# Mutating a minibinder against a Microthrix beta-propeller protein

The target is a PQQ-binding-like beta-propeller repeat protein from Candidatus Microthrix sp., or possibly one domain of it.

Target sequence: MTAGLVVVVGNEGKLVAFDRDSGRVQWARQVQAPARATPVMVDGAMVVGSCDGLLRAWDLGLDGPEERWSLNVGGCIESPVTAWAGRLFVPQRNGGLVVVGSADAAAG

Starting binder: LKNPKEIEVPMRNPKKAESKKEREERERARKELLKYLPETLIKRIEEIAKEKGFDYRRVIIFN

In silico complex, binder last:
């Protein structure tokens, strides 16, 4: 019944949300993200990394993105984050991999 | 845990001609979008992207 939002994710953290029913632009915002950000949806939130070392989760609602949590994983997060089995797998520039549990992130 | 539908869309560079492979991938993405969104909304999204001058890679559809 509810929901009628279509969010288009562009380069450099650009977001444009459309009302699904009318097609009108509901909002347009920019968040911190790498130039070729590829977010992942986790528990209804958009999760994206940034080269400031923060992994951020955004609730995408009718009033724009609202930060649900952020986590300092360090380094520069330029690669896609993968969600699996309730965890996030965050590749880092140095070749390492940070694994984040959803309970840890939700506590934010 | 419920996630919205996500559809990956190949980025478009309006200053450069698409290869055959890139065109085929974009057409497949458009067909996938049509399963969930009306064509009028897809055209609106494309118009706004052109007006704002951005490429987009992902369409997230909240149920």
């Amino acid at each position: 019944m509810t929901a009628g939002l279509v969010v288009v994710v562009g380069n450099e953290g650009k977001l444009v949300a459309f009302d699904r029913d009318s097609g009108r632009v509901q909002w347009a915002r920019q968040v911190q993200a790498p130039a070729r950000a590829t977010p992942v949806m986790v528990d209804g939130a958009m999760v994206v990394g940034s080269c400031d070392g923060l992994l951020r989760a955004w609730d995408l609602g009718l009033d724009g993105p609202e930060e649900r949590w952020s986590l300092n994983v360090g380094g520069c997060i330029e690669s896609p984050v993968t969600a699996w089995a309730g965890r996030l797998f965050v590749p880092q520039r140095n070749g390492g991999l940070v694994v984040v549990g959803s309970a840890d992130a939700a506590a934010g | 845990l419920k996630n919205p539908k996500e559809i990956e869309v190949p980025m478009r560079n309006p200053k450069k001609a698409e290869s055959k492979k890139e065109r085929e991938e974009r057409e497949r993405a458009r067909k996938e979008l049509l399963k969930y969104l009306p064509e009028t909304l897809i055209k609106r999204i494309e118009e706004i992207a052109k007006e704002k001058g951005f490429d987009y890679r992902r369409v997230i559809i909240f149920n």

All structures and binding effects here are computed, not measured.

## Round 1: tryptophan in place of Phe54

With tryptophan in place of the binder's Phe54, predicted binding comes out weaker than for the reference, the best design so far and here the starting one. In this loop, phenylalanine rests on the target's Val8, Gly10, Lys14 and Val16. Tryptophan keeps these and adds Asn11, but the binder's Asn3 and Leu41 lose contacts, so the larger ring may shift the overall fit. Phenylalanine stays.

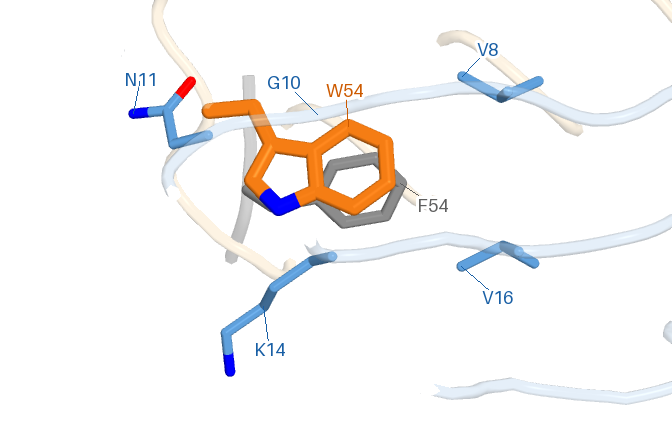
Tryptophan (orange) in place of Phe54 (gray), with the target's Val8, Gly10, Asn11, Lys14 and Val16 in blue. Each close-up shows one of several predicted models, with close polar atoms joined by dashes; some don't hold up in repeat predictions, and the text doesn't count them.

## Round 2: aspartate in place of Ile48

Assessed with aspartate in place of Ile48, the binder is predicted to perform like the reference. From the second helix, isoleucine touches the target's Phe18 and Val25, while aspartate reaches only Phe18. Burying a charge is usually costly, so this position is probably partly exposed to water. Isoleucine is retained.

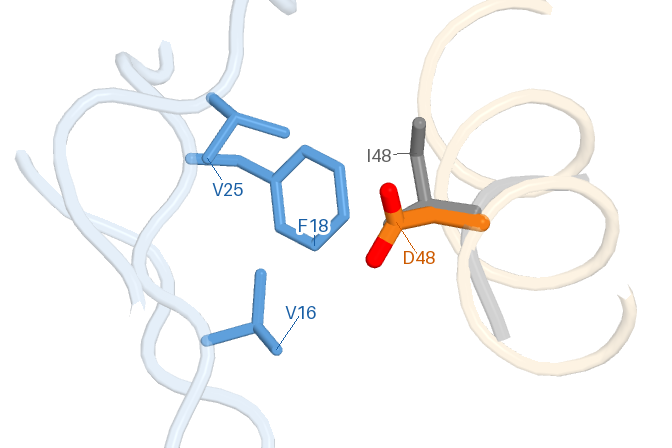
Aspartate in place of Ile48, with the target's Val16, Phe18 and Val25.

## Round 3: isoleucine in place of Leu41

The variant with isoleucine in place of Leu41 is predicted to lower affinity. Leucine, also in the binder's second helix, lies against the target's Phe18 and Arg20, but isoleucine loses Phe18. The two are equally large, so branching closer to the backbone may keep isoleucine from reaching the ring. Leucine stays.

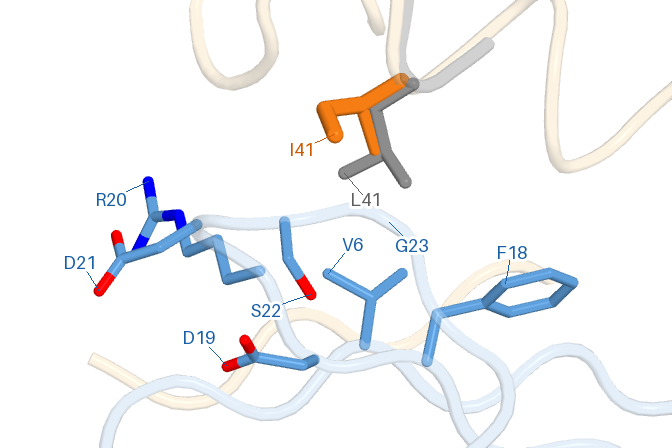
Isoleucine in place of Leu41, with target residues including Phe18 and Arg20.

## Round 4: glutamate in place of Leu37

With glutamate in place of Leu37, predicted binding is far weaker than for the reference. This binder loop leucine covers the target's Val6 and Arg20, and with glutamate the complex cannot be modelled reliably. Although glutamate could in principle pair with arginine, the site seems to need a nonpolar side chain over the valine. The mutation is dropped.

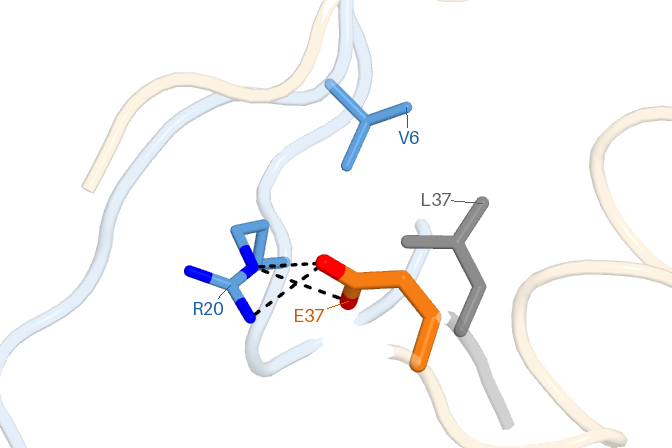
Glutamate in place of Leu37, with the target's Val6 and Arg20.

## Round 5: methionine in place of Ile48

Given methionine in place of Ile48, the binder is expected to match the reference. The flexible side chain stays on the target's Phe18 and trades Val25 for Val16. Together with aspartate, this suggests a tolerant position at the rim of the nonpolar patch. Isoleucine remains.

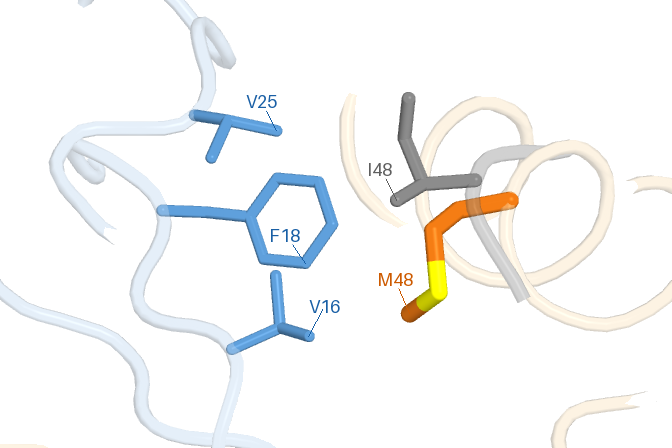
Methionine in place of Ile48, with the target's Val16, Phe18 and Val25.

## Round 6: phenylalanine in place of Arg58

Phenylalanine in place of Arg58 is predicted to preserve affinity. In the binder's second strand, either residue touches the target's Val9 and pairs with it through a backbone hydrogen bond. Arginine's hydrogen bond to the backbone of the target's Pro39 gives way to ring contacts with Thr38 and Pro39, apparently an even exchange. The reference is unchanged.

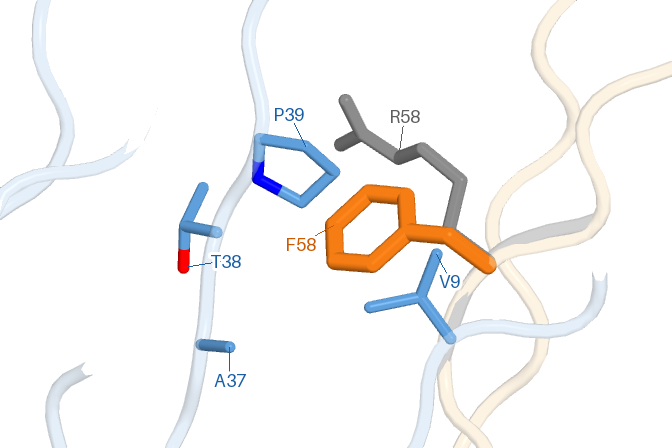
Phenylalanine in place of Arg58, with the target's Val9, Ala37, Thr38 and Pro39.

## Round 7: tyrosine in place of Pro4

With tyrosine in place of Pro4, predicted binding comes out stronger than for the reference. Both residues sit on the target's Met41 from the binder's first strand, and the binder's Asn3 and Arg57 actually lose hydrogen bonds, so the contacts alone do not explain the gain. An aromatic ring may cover methionine better, and tyrosine generally suits a strand better than proline. This design becomes the reference.

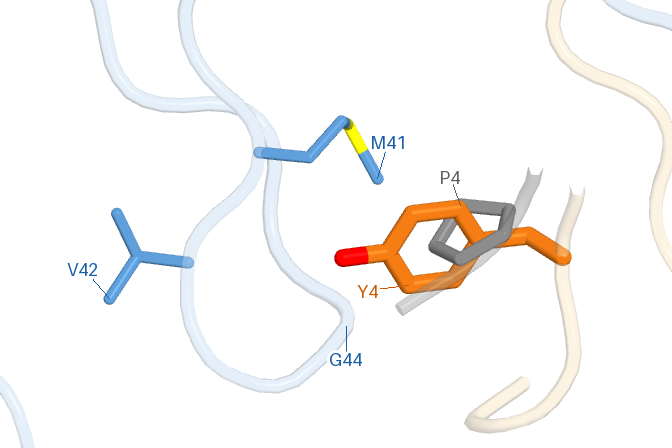
Tyrosine in place of Pro4, with the target's Met41, Val42 and Gly44.

## Round 8: tryptophan in place of Phe54, alongside Tyr4

Assessed with tryptophan in place of Phe54, the binder is predicted to underperform the new reference. Of phenylalanine's partners on the target, tryptophan keeps Val16 and loses Val8, Gly10 and Lys14. The bulkier ring seems to fit poorly in these surroundings and is not adopted.

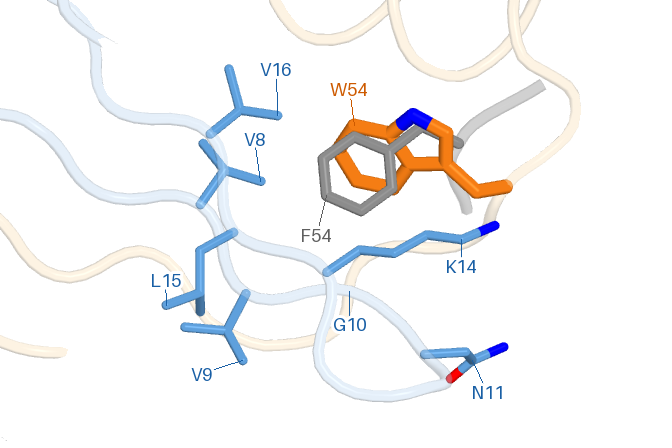
Tryptophan in place of Phe54, with target residues including Val8, Gly10, Lys14 and Val16.

## Round 9: leucine in place of Phe62

The variant with leucine in place of Phe62 is computed to lower affinity. Near the end of the binder's second strand, phenylalanine nestles among the target's Leu5, Val7, Met41 and Leu60. Leucine keeps Leu5 and Leu60, but loses the others and a backbone hydrogen bond to the target's Arg20. It is probably too small for this nonpolar site, and phenylalanine stays.

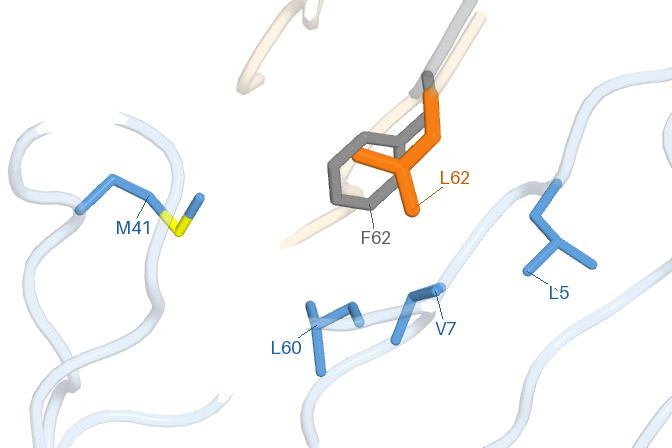
Leucine in place of Phe62, with the target's Leu5, Val7, Met41 and Leu60.

## Round 10: tryptophan in place of Phe54 and isoleucine in place of Arg57

With tryptophan in place of Phe54 and isoleucine in place of Arg57, predicted binding is stronger than for the reference. Tryptophan leaves the target's Val8 and Val16 and lies along Gly10, Asn11 and Lys14. In the binder's second strand, isoleucine gives up arginine's backbone pairing with the target's Val9 and covers Val8.

Tryptophan alone was unfavorable in this reference, so isoleucine seems to change its effect, perhaps by taking over Val8. Isoleucine is not tested alone. Both mutations enter the reference.

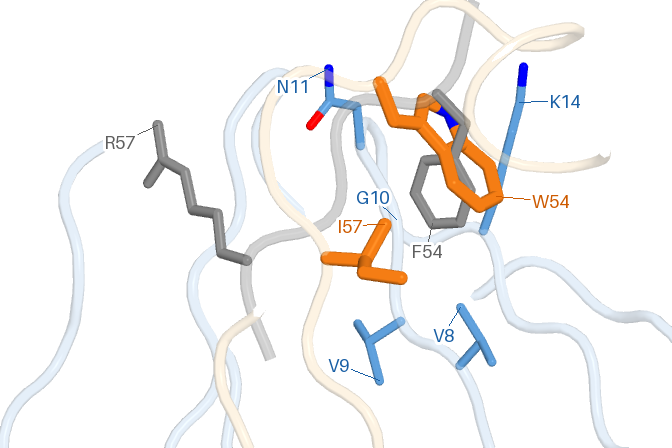
Tryptophan in place of Phe54 and isoleucine in place of Arg57, with the old binder laid onto the new pose and the target's Val8, Val9, Gly10, Asn11 and Lys14.

## Round 11: leucine in place of Glu27

Carrying leucine in place of Glu27, the binder is predicted to perform like the reference. Neither residue makes lasting contact with the target from this spot in the first helix, which probably explains why removing the charge matters little. Glutamate is retained.

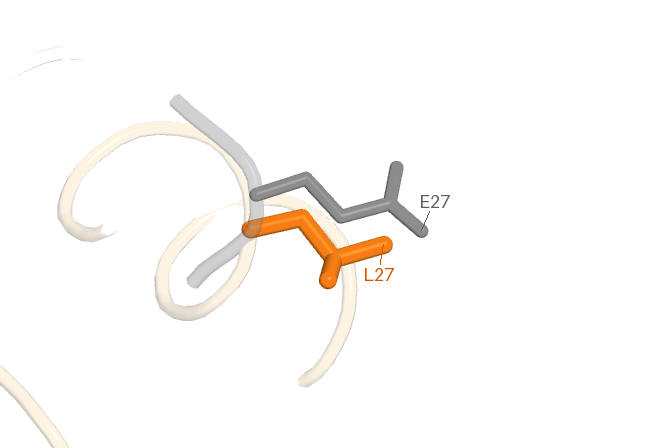
Leucine in place of Glu27, with no target residue close enough to be drawn.

## Round 12: lysine in place of Arg44

Lysine in place of Arg44 is expected to preserve affinity. From the binder's second helix, both hydrogen-bond to the backbone of the target's Gly23, and lysine also touches Phe18. Either long, positively charged side chain appears to serve, and arginine stays.

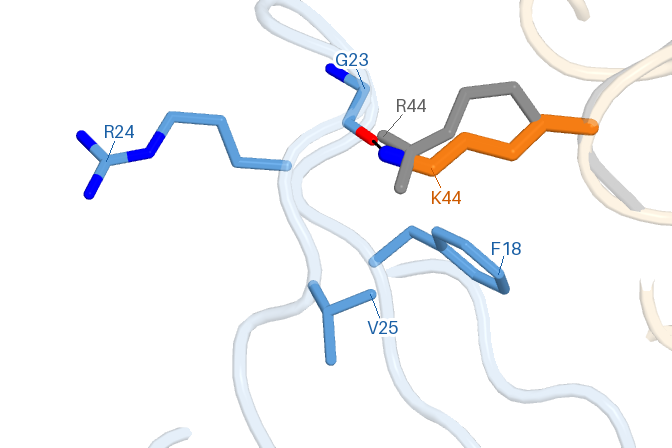
Lysine in place of Arg44, with the target's Phe18, Gly23, Arg24 and Val25.

## Round 13: tyrosine in place of Asn3

With tyrosine in place of Asn3, predicted binding comes out about equal to the reference. This binder loop asparagine no longer has a stable partner, whereas tyrosine reaches the target's Met41 and Gly44. The binder's Ile61 meanwhile loses the target's Val6, so gains and losses may cancel. Asparagine remains.

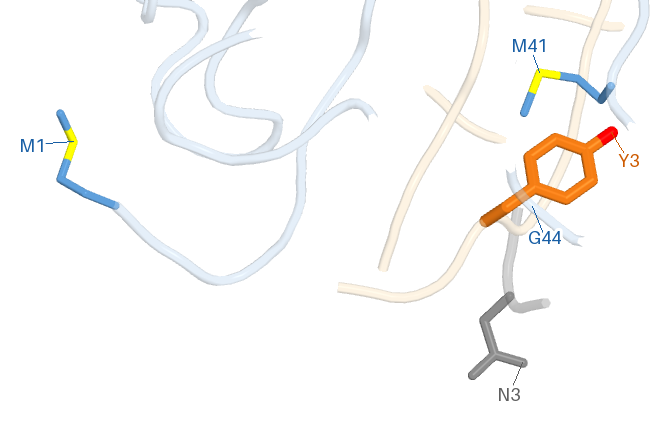
Tyrosine in place of Asn3, with the target's Met1, Met41 and Gly44.

## Round 14: tyrosine in place of Trp54

Assessed with tyrosine in place of Trp54, the binder is predicted to fall far below the reference. The binder's tryptophan spans the target's Gly10, Asn11 and Lys14, while tyrosine yields no trustworthy model of the complex. With the binder's Ile57 present, the loop may depend on the broader ring. Tryptophan stays.

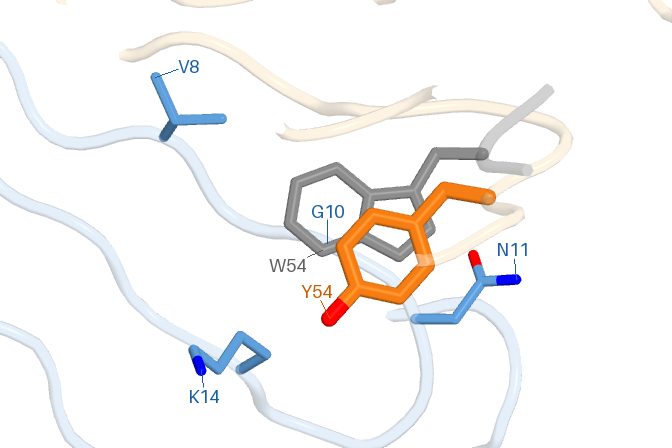
Tyrosine in place of Trp54, with the target's Val8, Gly10, Asn11 and Lys14.

## Round 15: serine in place of Ala29 and phenylalanine in place of Trp54

The variant with serine in place of Ala29 and phenylalanine in place of Trp54 is predicted to lower affinity sharply. Position 29, in the binder's first helix, has no lasting target contact either way, and phenylalanine touches the same Gly10, Asn11 and Lys14 of the target as tryptophan. The contacts therefore do not explain the drop. A smaller ring could matter, but serine could also weaken the helix, and the two effects cannot be separated. Neither mutation is kept.

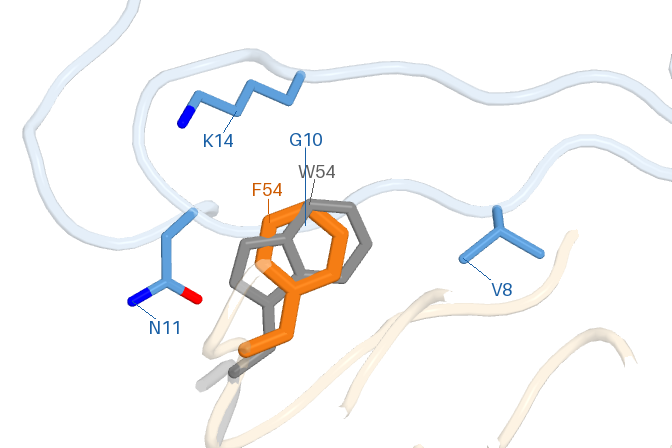
Phenylalanine in place of Trp54, with the target's Val8, Gly10, Asn11 and Lys14.

## Round 16: leucine in place of Phe62, alongside Trp54 and Ile57

With leucine in place of Phe62, predicted binding is weaker than for the reference. The binder's phenylalanine now touches the target's Thr2, Leu5 and Leu60. Leucine loses Thr2 and, again, the backbone hydrogen bond to the target's Arg20. The repeated result suggests that the site prefers a large ring, so phenylalanine stays.

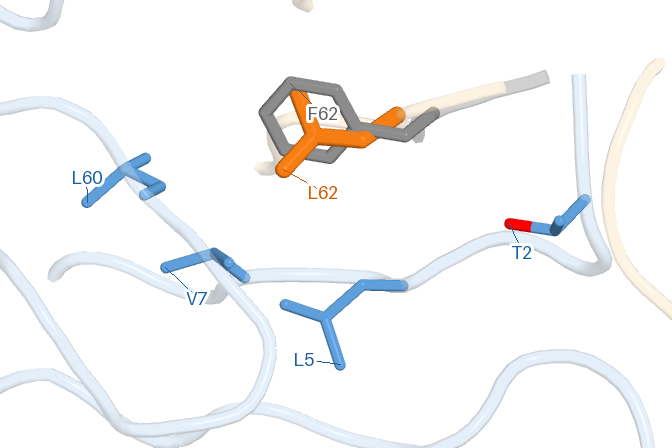
Leucine in place of Phe62, with the target's Thr2, Leu5, Val7 and Leu60.

## Round 17: threonine in place of Arg58

Given threonine in place of Arg58, the binder is predicted to outperform the reference. Threonine keeps the backbone pairing with the target's Val9 and rests against Pro39 instead of hydrogen-bonding to its backbone. Phenylalanine also touched Pro39, in an earlier reference and without a gain, so the advantage may lie in threonine's compact shape and preference for strands. The mutation is carried forward.

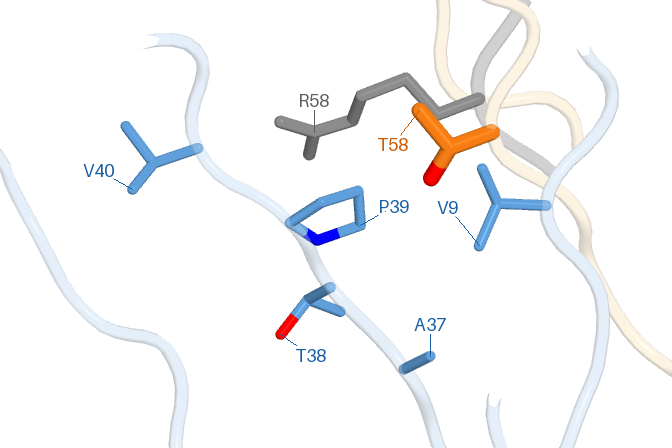
Threonine in place of Arg58, with the target's Val9, Ala37, Thr38, Pro39 and Val40.

## The best design

The best design carries Tyr4, Trp54, Ile57 and Thr58. It is predicted to bind far better than the starting design, with a confidently modelled interface.

Final binder: LKNYKEIEVPMRNPKKAESKKEREERERARKELLKYLPETLIKRIEEIAKEKGWDYITVIIFN

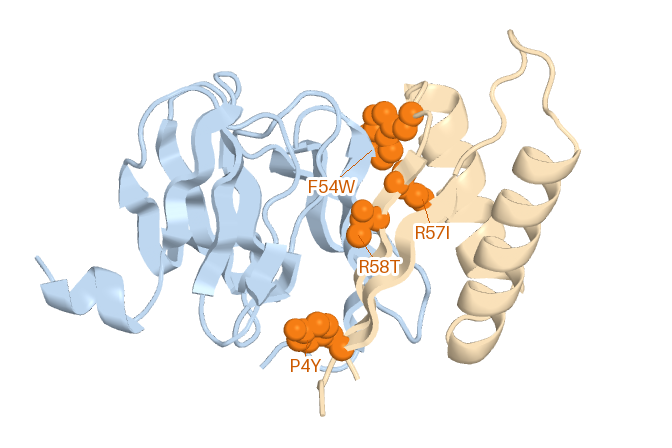
The final complex, with the target in pale blue, the binder in pale orange and the side chains that differ from the start as orange spheres.

## What this target wants

The predictions favor a binder strand that pairs with the target's Leu5, Val7 and Val9 through the backbones of the binder's Phe62, Ile60 and Thr58. Nonpolar side chains surround this pairing. The binder's Phe62 fills the site by the target's Leu5 and Leu60, and Tyr4 covers the target's Met41. The binder's Leu37, Leu41 and Ile45 cover the target's patch of Val6, Val8 and Phe18.

Tryptophan at binder position 54, over the target's Gly10, Asn11 and Lys14, is favored only together with isoleucine at 57. Binder positions 3, 27, 44 and 48 tolerate the mutations tried. The predictions argue against glutamate at 37, isoleucine at 41, leucine at 62 and, once Ile57 is present, giving up the tryptophan at 54 for tyrosine.